A phenylalanine sat on a loop at this site on a bacterial hydrogenase maturation protease, beside an alanine and near helices bearing both hydrophobic and acidic side chains. That surface was the target for an 85-residue minibinder.

Target sequence: MSKENHNHQILLIGVGNKFRQDDAVGLVIAKKFRNQIYPETKTPEIKIIEASGEGVALMELWQDATTVYLFDAVMSGAEVGKIHRIDAQIKVVPAKFFNYSTHAFSVAEAVELARTLNQLPSKLIIYGVEGKNFSHGIGLSPEVEQATEKVVQQILIELCTKQV

Starting binder: KKITQKELFNTIAEVAEEYFDNPPESIHVSLEEFFAIAIKFVKLLLSSGGKLGLALEKVKNKDVARRLKERFEKNGIEPEDATFQ

Backbone model:
Amino acid sequence: MSKENHNHQILLIGVGNKFRQDDAVGLVIAKKFRNQIYPETKTPEIKIIEASGEGVALMELWQDATTVYLFDAVMSGAEVGKIHRIDAQIKVVPAKFFNYSTHAFSVAEAVELARTLNQLPSKLIIYGVEGKNFSHGIGLSPEVEQATEKVVQQILIELCTKQV
Amino acid sequence: KKITQKELFNTIAEVAEEYFDNPPESIHVSLEEFFAIAIKFVKLLLSSGGKLGLALEKVKNKDVARRLKERFEKNGIEPEDATFQ
Repeated sequence: MSKENHNHQILLIGVGNKFRQDDAVGLVIAKKFRNQIYPETKTPEIKIIEASGEGVALMELWQDATTVYLFDAVMSGAEVGKIHRIDAQIKVVPAKFFNYSTHAFSVAEAVELARTLNQLPSKLIIYGVEGKNFSHGIGLSPEVEQATEKVVQQILIELCTKQV
Repeated sequence: KKITQKELFNTIAEVAEEYFDNPPESIHVSLEEFFAIAIKFVKLLLSSGGKLGLALEKVKNKDVARRLKERFEKNGIEPEDATFQ
């Protein structure tokens, strides 16, 4: 058990598959963060990771993190490009959001099993972007592409808020 | 014998993959129902002092309990002798 020492560890996880069109949205968001967060001011303890969405791997990634932001595509029937913000400490992540996934054990299941074991990070925020096309292919739908910038901006605002 | 969190979750994930990739015709639960049962199983495990065999006995869906037990055994974990943290 490594004690959190002097800083928060903030983990930004982009989930997706770059060969499934809108399923790449989390990876695009992670890449945008990587390009924006590496200024000379040195952001303390912010780690940016890309992941496939497999649930056991996600749980291993976040087990030692204090604050986690996860970005992924969702398919809920809402308008394409809609941004869903879910505070996993307060709300159950709807499993149906990820029915497009090729993983039987994915984000929603990982969150609920971790909650059951009292192993959720102190803060776990999931930003889901409503996708349109999840077929094989490269490139985001225009509405999904526009949403990536909004998600980045919103998270940057939240990171400027003091966190414990 | 103590099992780790990773071993527990890997076993649950492996049974879930059976439902997702090649669902058995004899199973009457959806993948969503399986995970609801898995969550209850983890709660039973904690309330049973981590004793894997006792928790499995308390799982009401006996087909899910059997599949979990068989997968633990295939993974080298004897439920009657195993405890979780």

In the starting model, helices 1 and 2 of the binder met the target's loop at A104 and F105, and its helices at M59, E60, E109, L113, T116 and L117. All structures and effects here came from computing and comparing models, not from measurement. Each mutant was built from the best design so far, called the reference, and judged against it.

The A13Y mutant's affinity for the target was estimated to be far lower than that of the reference. A13, on the binder's helix 1, had rested against the target's F105. With tyrosine there, the binder could not be placed reliably. Alanine offers only a methyl group, and a phenol ring probably needed more room than this spot allowed.

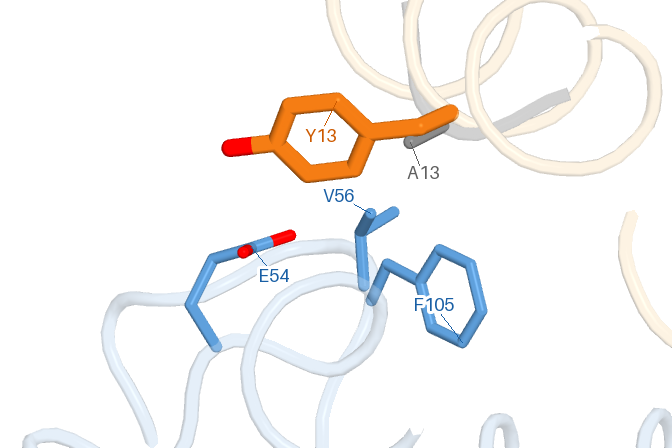
A13Y, with the old side chain in gray, the new one in orange and target residues E54, V56 and F105 in blue. Dashes in these pictures mark polar contacts in a single prediction; the description keeps to bonds found in a majority of the models.

Together, F20V and F35K made the binder's predicted binding worse. F20 on helix 1 had touched the target's A104, while F35 on helix 2 had lain against A104, F105 and E109. The mutant gave no dependable pose. Removing both aromatic rings plausibly stripped nonpolar cover from the target loop, though the loss could not be assigned to either replacement.

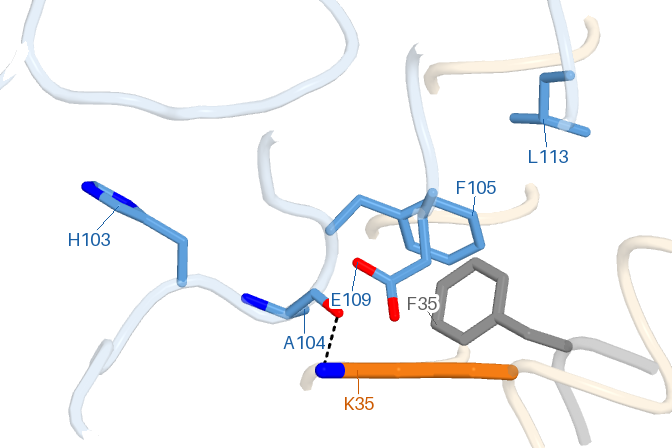
F35K beside target residues H103, A104, F105, E109 and L113.

Consider A13V. Relative to the reference, the computed affinity was sharply lowered. The alanine's contact with the target's F105 gave way to an uncertain binding arrangement. Valine is much smaller than tyrosine, but it branches close to the backbone and suits a helix less well than alanine, so either crowding or helix strain might have contributed.

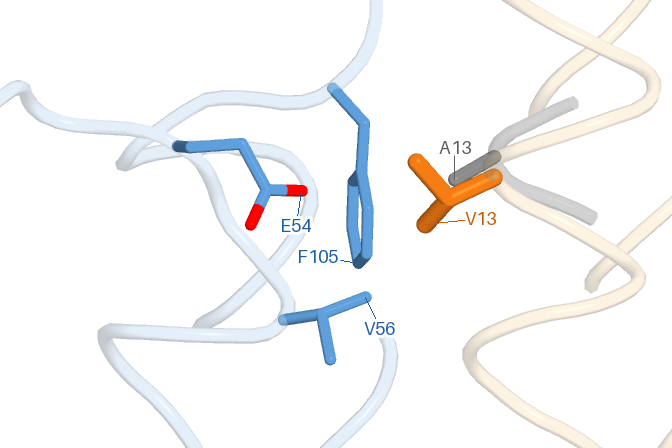
A13V with target residues E54, V56 and F105.

The binder was changed by L31N, and what followed was an enhancement of predicted binding. On helix 2, leucine had simply leaned on the target's A104. Asparagine kept that contact and added a hydrogen bond to the A104 backbone, while the binder's F35 also reached the target's L113. Loops often leave backbone groups free to pair with a side-chain amide, which likely explained the gain. This mutant became the reference.

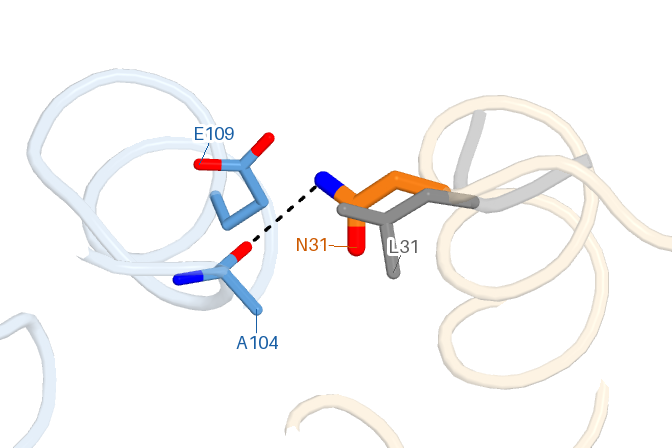
L31N near target residues A104 and E109.

The mutant carrying E17Y and F35R was built from the new reference, and was modelled as much the weaker binder. E17 on helix 1 had hydrogen-bonded to the target's A104 backbone, whereas tyrosine found no lasting partner. Arginine at 35 kept only E109 of the target residues the phenylalanine had touched. The binder's N31 also lost its hold on A104, suggesting that the pair had loosened the whole attachment to the loop.

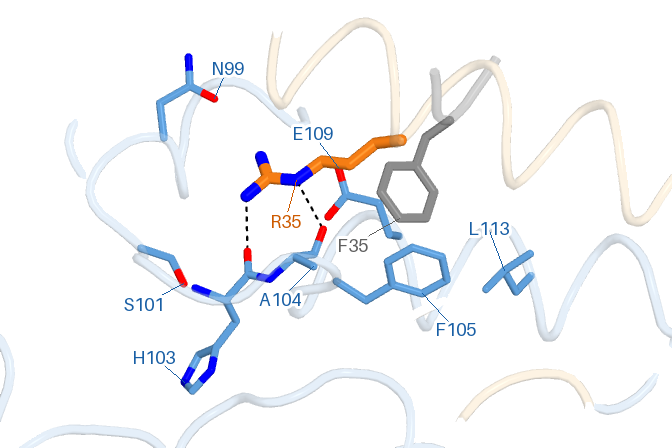
F35R among target residues including A104, F105, E109 and L113.

Given F84M, predicted binding dropped steeply. F84, in a loop near the binder's C terminus, had pressed against the target's L117, which methionine only grazed. Elsewhere, the binder's Q5 traded a hydrogen bond with the target's Q119 for simple contact, and new packing by helix 2 did not make up the difference. A flat, rigid ring seemed to cover the leucine better than a flexible chain did.

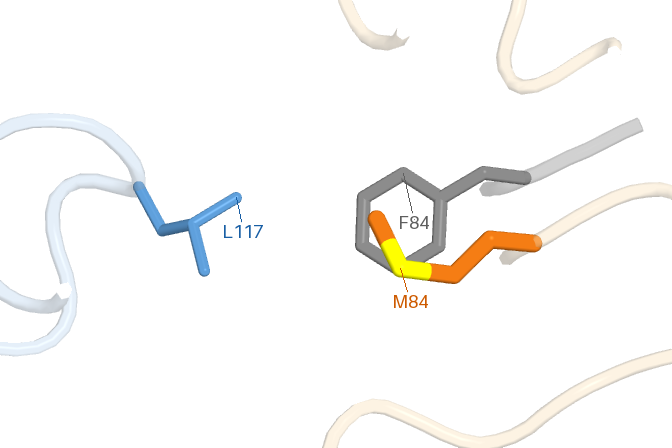
F84M next to the target's L117.

The affinity of the A13L mutant was estimated to be far below that of the reference. Where alanine had fitted against the target's F105, leucine left the complex without a trustworthy pose. Leucine is comfortable in helices, so size was the likelier explanation common to tyrosine, valine and leucine at this position.

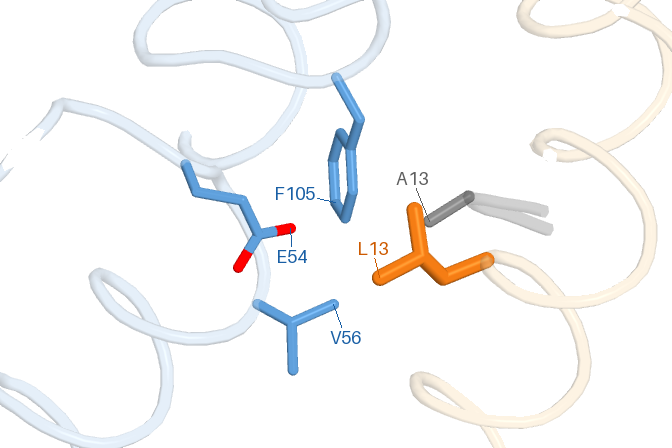
A13L alongside target residues E54, V56 and F105.

The replacement E17I made the design bind far worse in the prediction. Glutamate had supplied a hydrogen bond to the backbone of the target's A104, and the mutant could not be positioned with any certainty. Isoleucine's side chain cannot form such a bond, so this single replacement pointed to a need for a polar group at binder position 17.

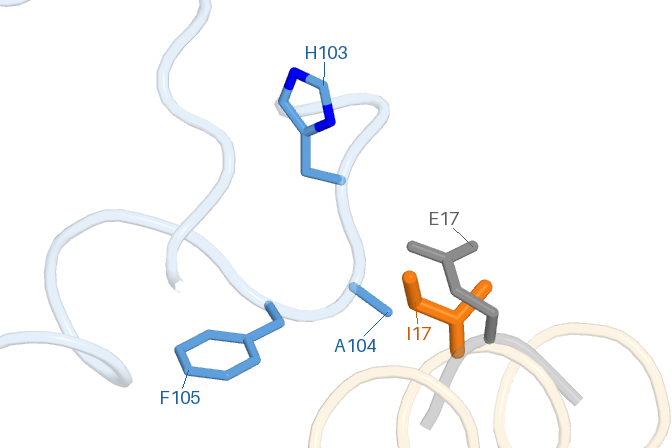
E17I laid onto the earlier design's pose, with target residues H103, A104 and F105.

Consider A13L with F35E. The expected affinity was greatly lowered relative to the reference. Both original binder residues had touched the target's F105, and no convincing pose emerged without them. A13L had already been damaging alone, so the effect of F35E could not be separated, although a carboxylate would plausibly be unwelcome beside the target's E109.

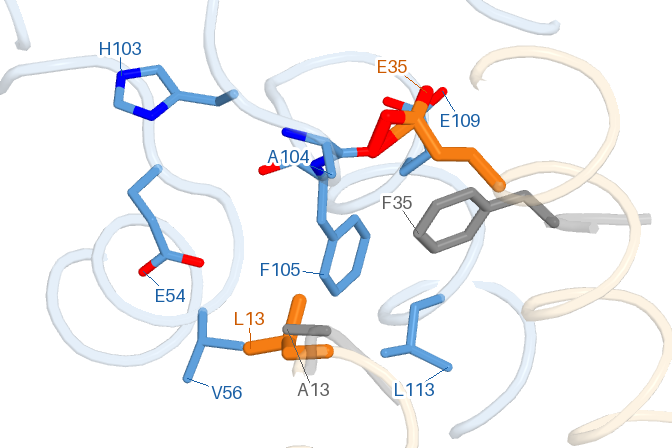
F35E and A13L with target residues including V56, A104, F105, E109 and L113.

When the binder was changed by K43R, the computed result was impaired binding. Lysine on helix 2 had lain along the target's T116, whereas arginine scarcely reached it. Since the positive charge was preserved, shape was the more probable cause: lysine's slender chain may have settled against threonine more readily than one ending in a broad guanidinium group.

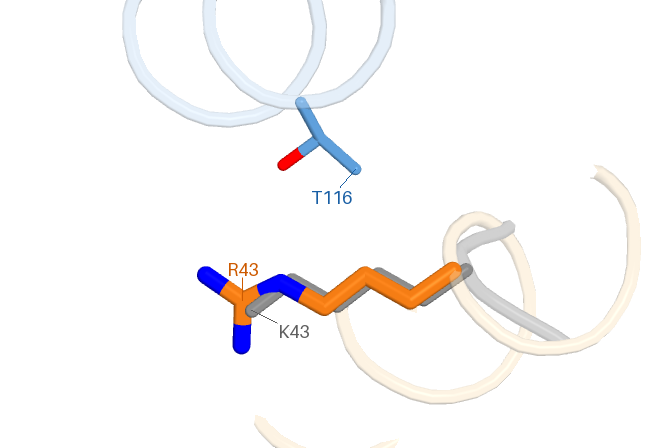
K43R beside the target's T116.

Built from the reference with F20A and K40E, the next mutant was predicted to be much the stronger binder. Alanine at 20 only brushed the target's A104, where phenylalanine had packed, and binder position 40 had no persistent target contact before or after. The binder's F9 gained contact with the target's F105. Removing a bulky ring may have let helix 1 settle, but the contacts did not account well for so large a gain, and neither replacement was tested alone. Both joined L31N in the reference.

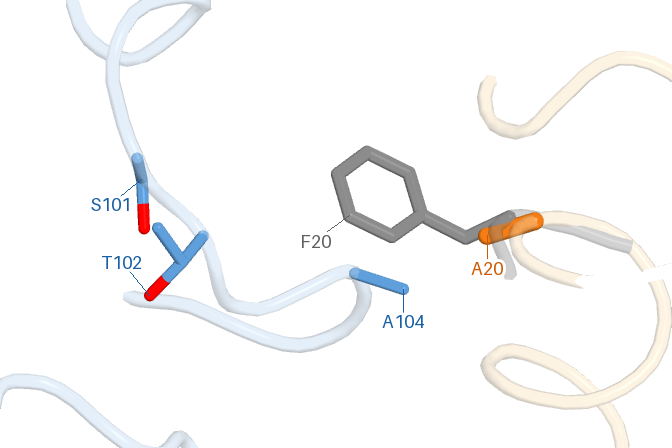
F20A near target residues S101, T102 and A104.

With E17F and N31S, modelled binding fell a long way. The binder's E17 and N31 had each hydrogen-bonded to the target's A104 backbone. Phenylalanine hardly met A104, and serine, though polar, was perhaps too short to reach the target. The binder's F9 also slipped off the target's V56 and F105, and F35 off A104. The result was consistent with those backbone bonds holding the neighbouring packing in register.

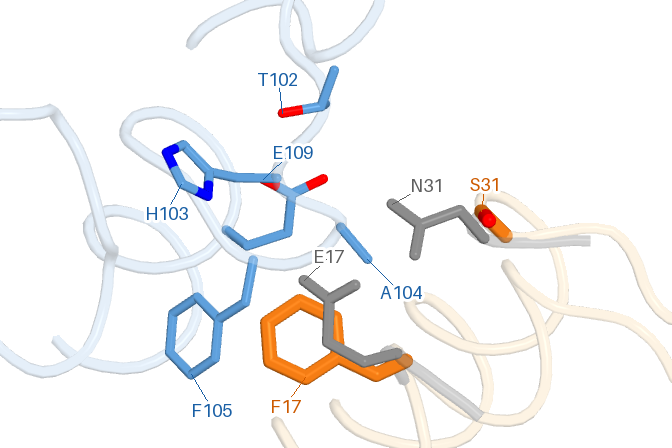
E17F and N31S with target residues T102, H103, A104, F105 and E109.

For the mutant combining A13V and F35K, estimated affinity was far lower than for the reference. This time valine did sit against the target's F105, and lysine formed a salt bridge with E109. However, position 35 lost the target's A104, F105 and L113, and the binder's E17 lost its backbone hydrogen bond. Valine could thus be accommodated, perhaps at its neighbours' expense, and the new charge pair did not rescue the combination.

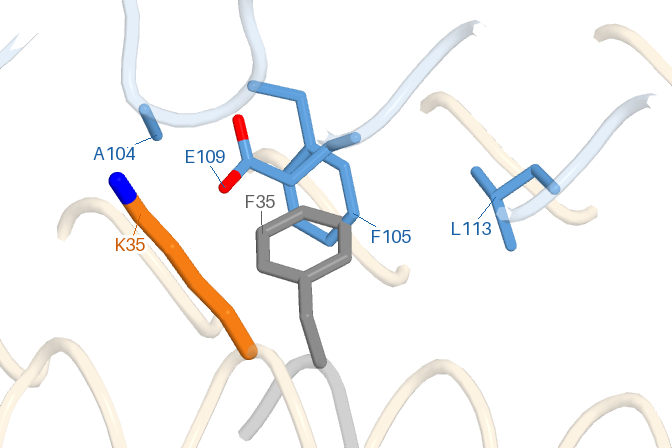
F35K among target residues A104, F105, E109 and L113.

K1R and F9L together made the design bind better, according to the prediction. Binder position 1 made no stable contact with the target as either lysine or arginine. On helix 1, F9 had touched the target's V56, M59, F105, L113 and L117, while leucine kept only V56 and M59. The binder's L46 also left L117. Leucine may have fitted with less strain, but the contacts did not explain the improvement or show which replacement caused it. Both were carried into the reference.

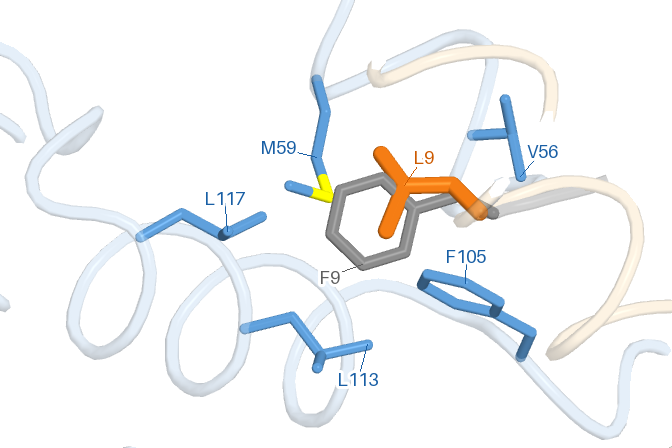
F9L with target residues V56, M59, F105, L113 and L117.

Consider E17I with F35R. Against the updated reference, computed affinity was greatly lowered. Isoleucine gave up the hydrogen bond to the target's A104 and only skimmed that residue. Arginine made its own bond to the A104 backbone and touched F105 and E109, but lost L113, while the binder's N31 came away from A104. The new bond apparently could not substitute for the original arrangement.

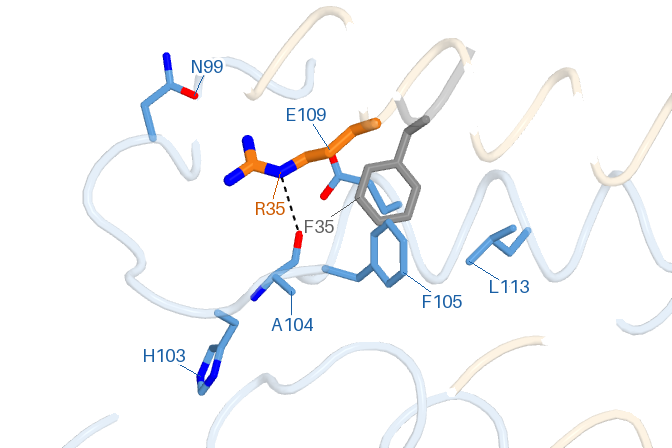
F35R near target residues N99, H103, A104, F105, E109 and L113.

The binder was changed by Q5L and F35L, and a severe impairment of predicted binding followed. Q5 on helix 1 had touched the target's L117 and hydrogen-bonded to Q119, while F35 had spanned the target's loop and adjacent helix. The mutant's pose was unresolved. Leucine lacks both glutamine's amide and phenylalanine's reach, and either shortfall could have mattered.

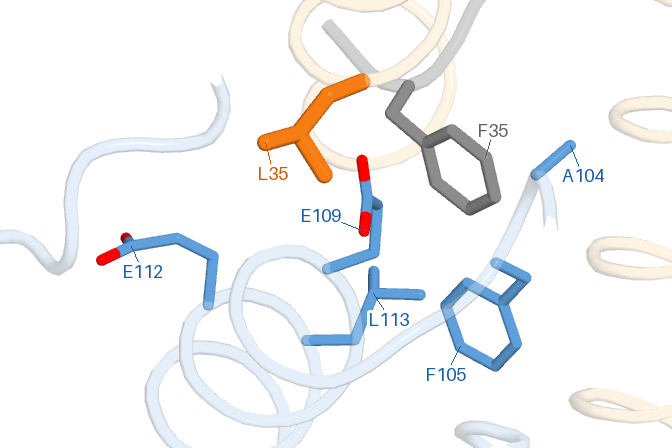
F35L beside target residues A104, F105, E109, E112 and L113.

The mutant with F35L and V42M, built from the same reference, was expected to be by far the weaker binder. V42 on helix 2 had nestled against the target's T116 and L117, and again no reliable pose was found. Methionine may have been too long there, or losing the binder's F35 ring from A104, F105, E109 and L113 may have been enough.

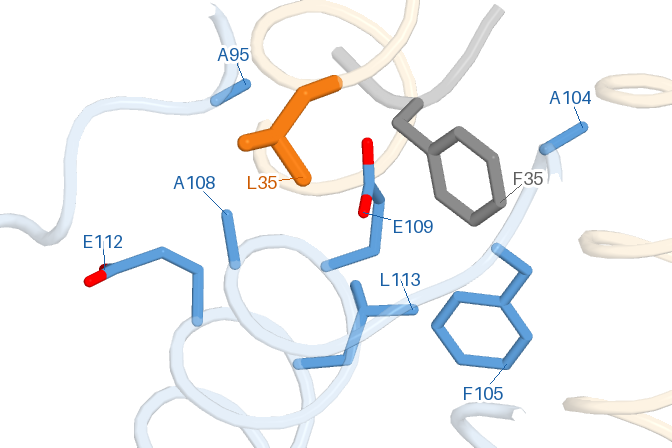
F35L with target residues including A104, F105, A108, E109 and L113.

The best design overall was the reference carrying K1R, F9L, F20A, L31N and K40E. It was predicted to bind far better than the start, and its interface was modelled with confidence.

Final binder: RKITQKELLNTIAEVAEEYADNPPESIHVSNEEFFAIAIEFVKLLLSSGGKLGLALEKVKNKDVARRLKERFEKNGIEPEDATFQ

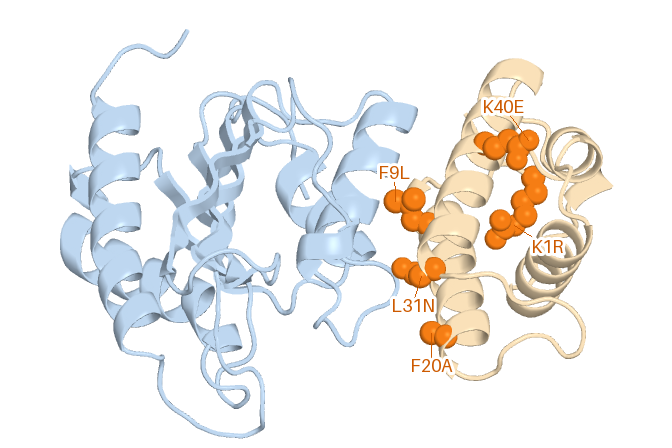
The whole final complex, with the target in pale blue, the binder in pale orange and side chains that differ from the start as orange spheres.

At the target's A104 and F105 loop, the predictions favored polar side chains able to reach the backbone, namely the binder's E17 and N31, together with a very small residue at 13. They also favored phenylalanine at 35, bridging that loop to the target's E109 and L113. Every mutant that put a charged residue or leucine there fared worse, although each carried another replacement too.

Along the target's helices, the favored binder placed an aromatic F84 on L117, K43 on T116 and L9 on V56 and M59. It retained V42 against T116 and L117, Q5 bonded to Q119 and K6 paired with E60, though none of these three was varied alone. The smaller side chains at binder positions 9 and 20 were favored only as parts of paired replacements. The predictions argued against added bulk at 13, hydrophobic residues at 17 and loss of the ring at 35 or 84, and even the conservative exchange of lysine for arginine at 43 carried a cost.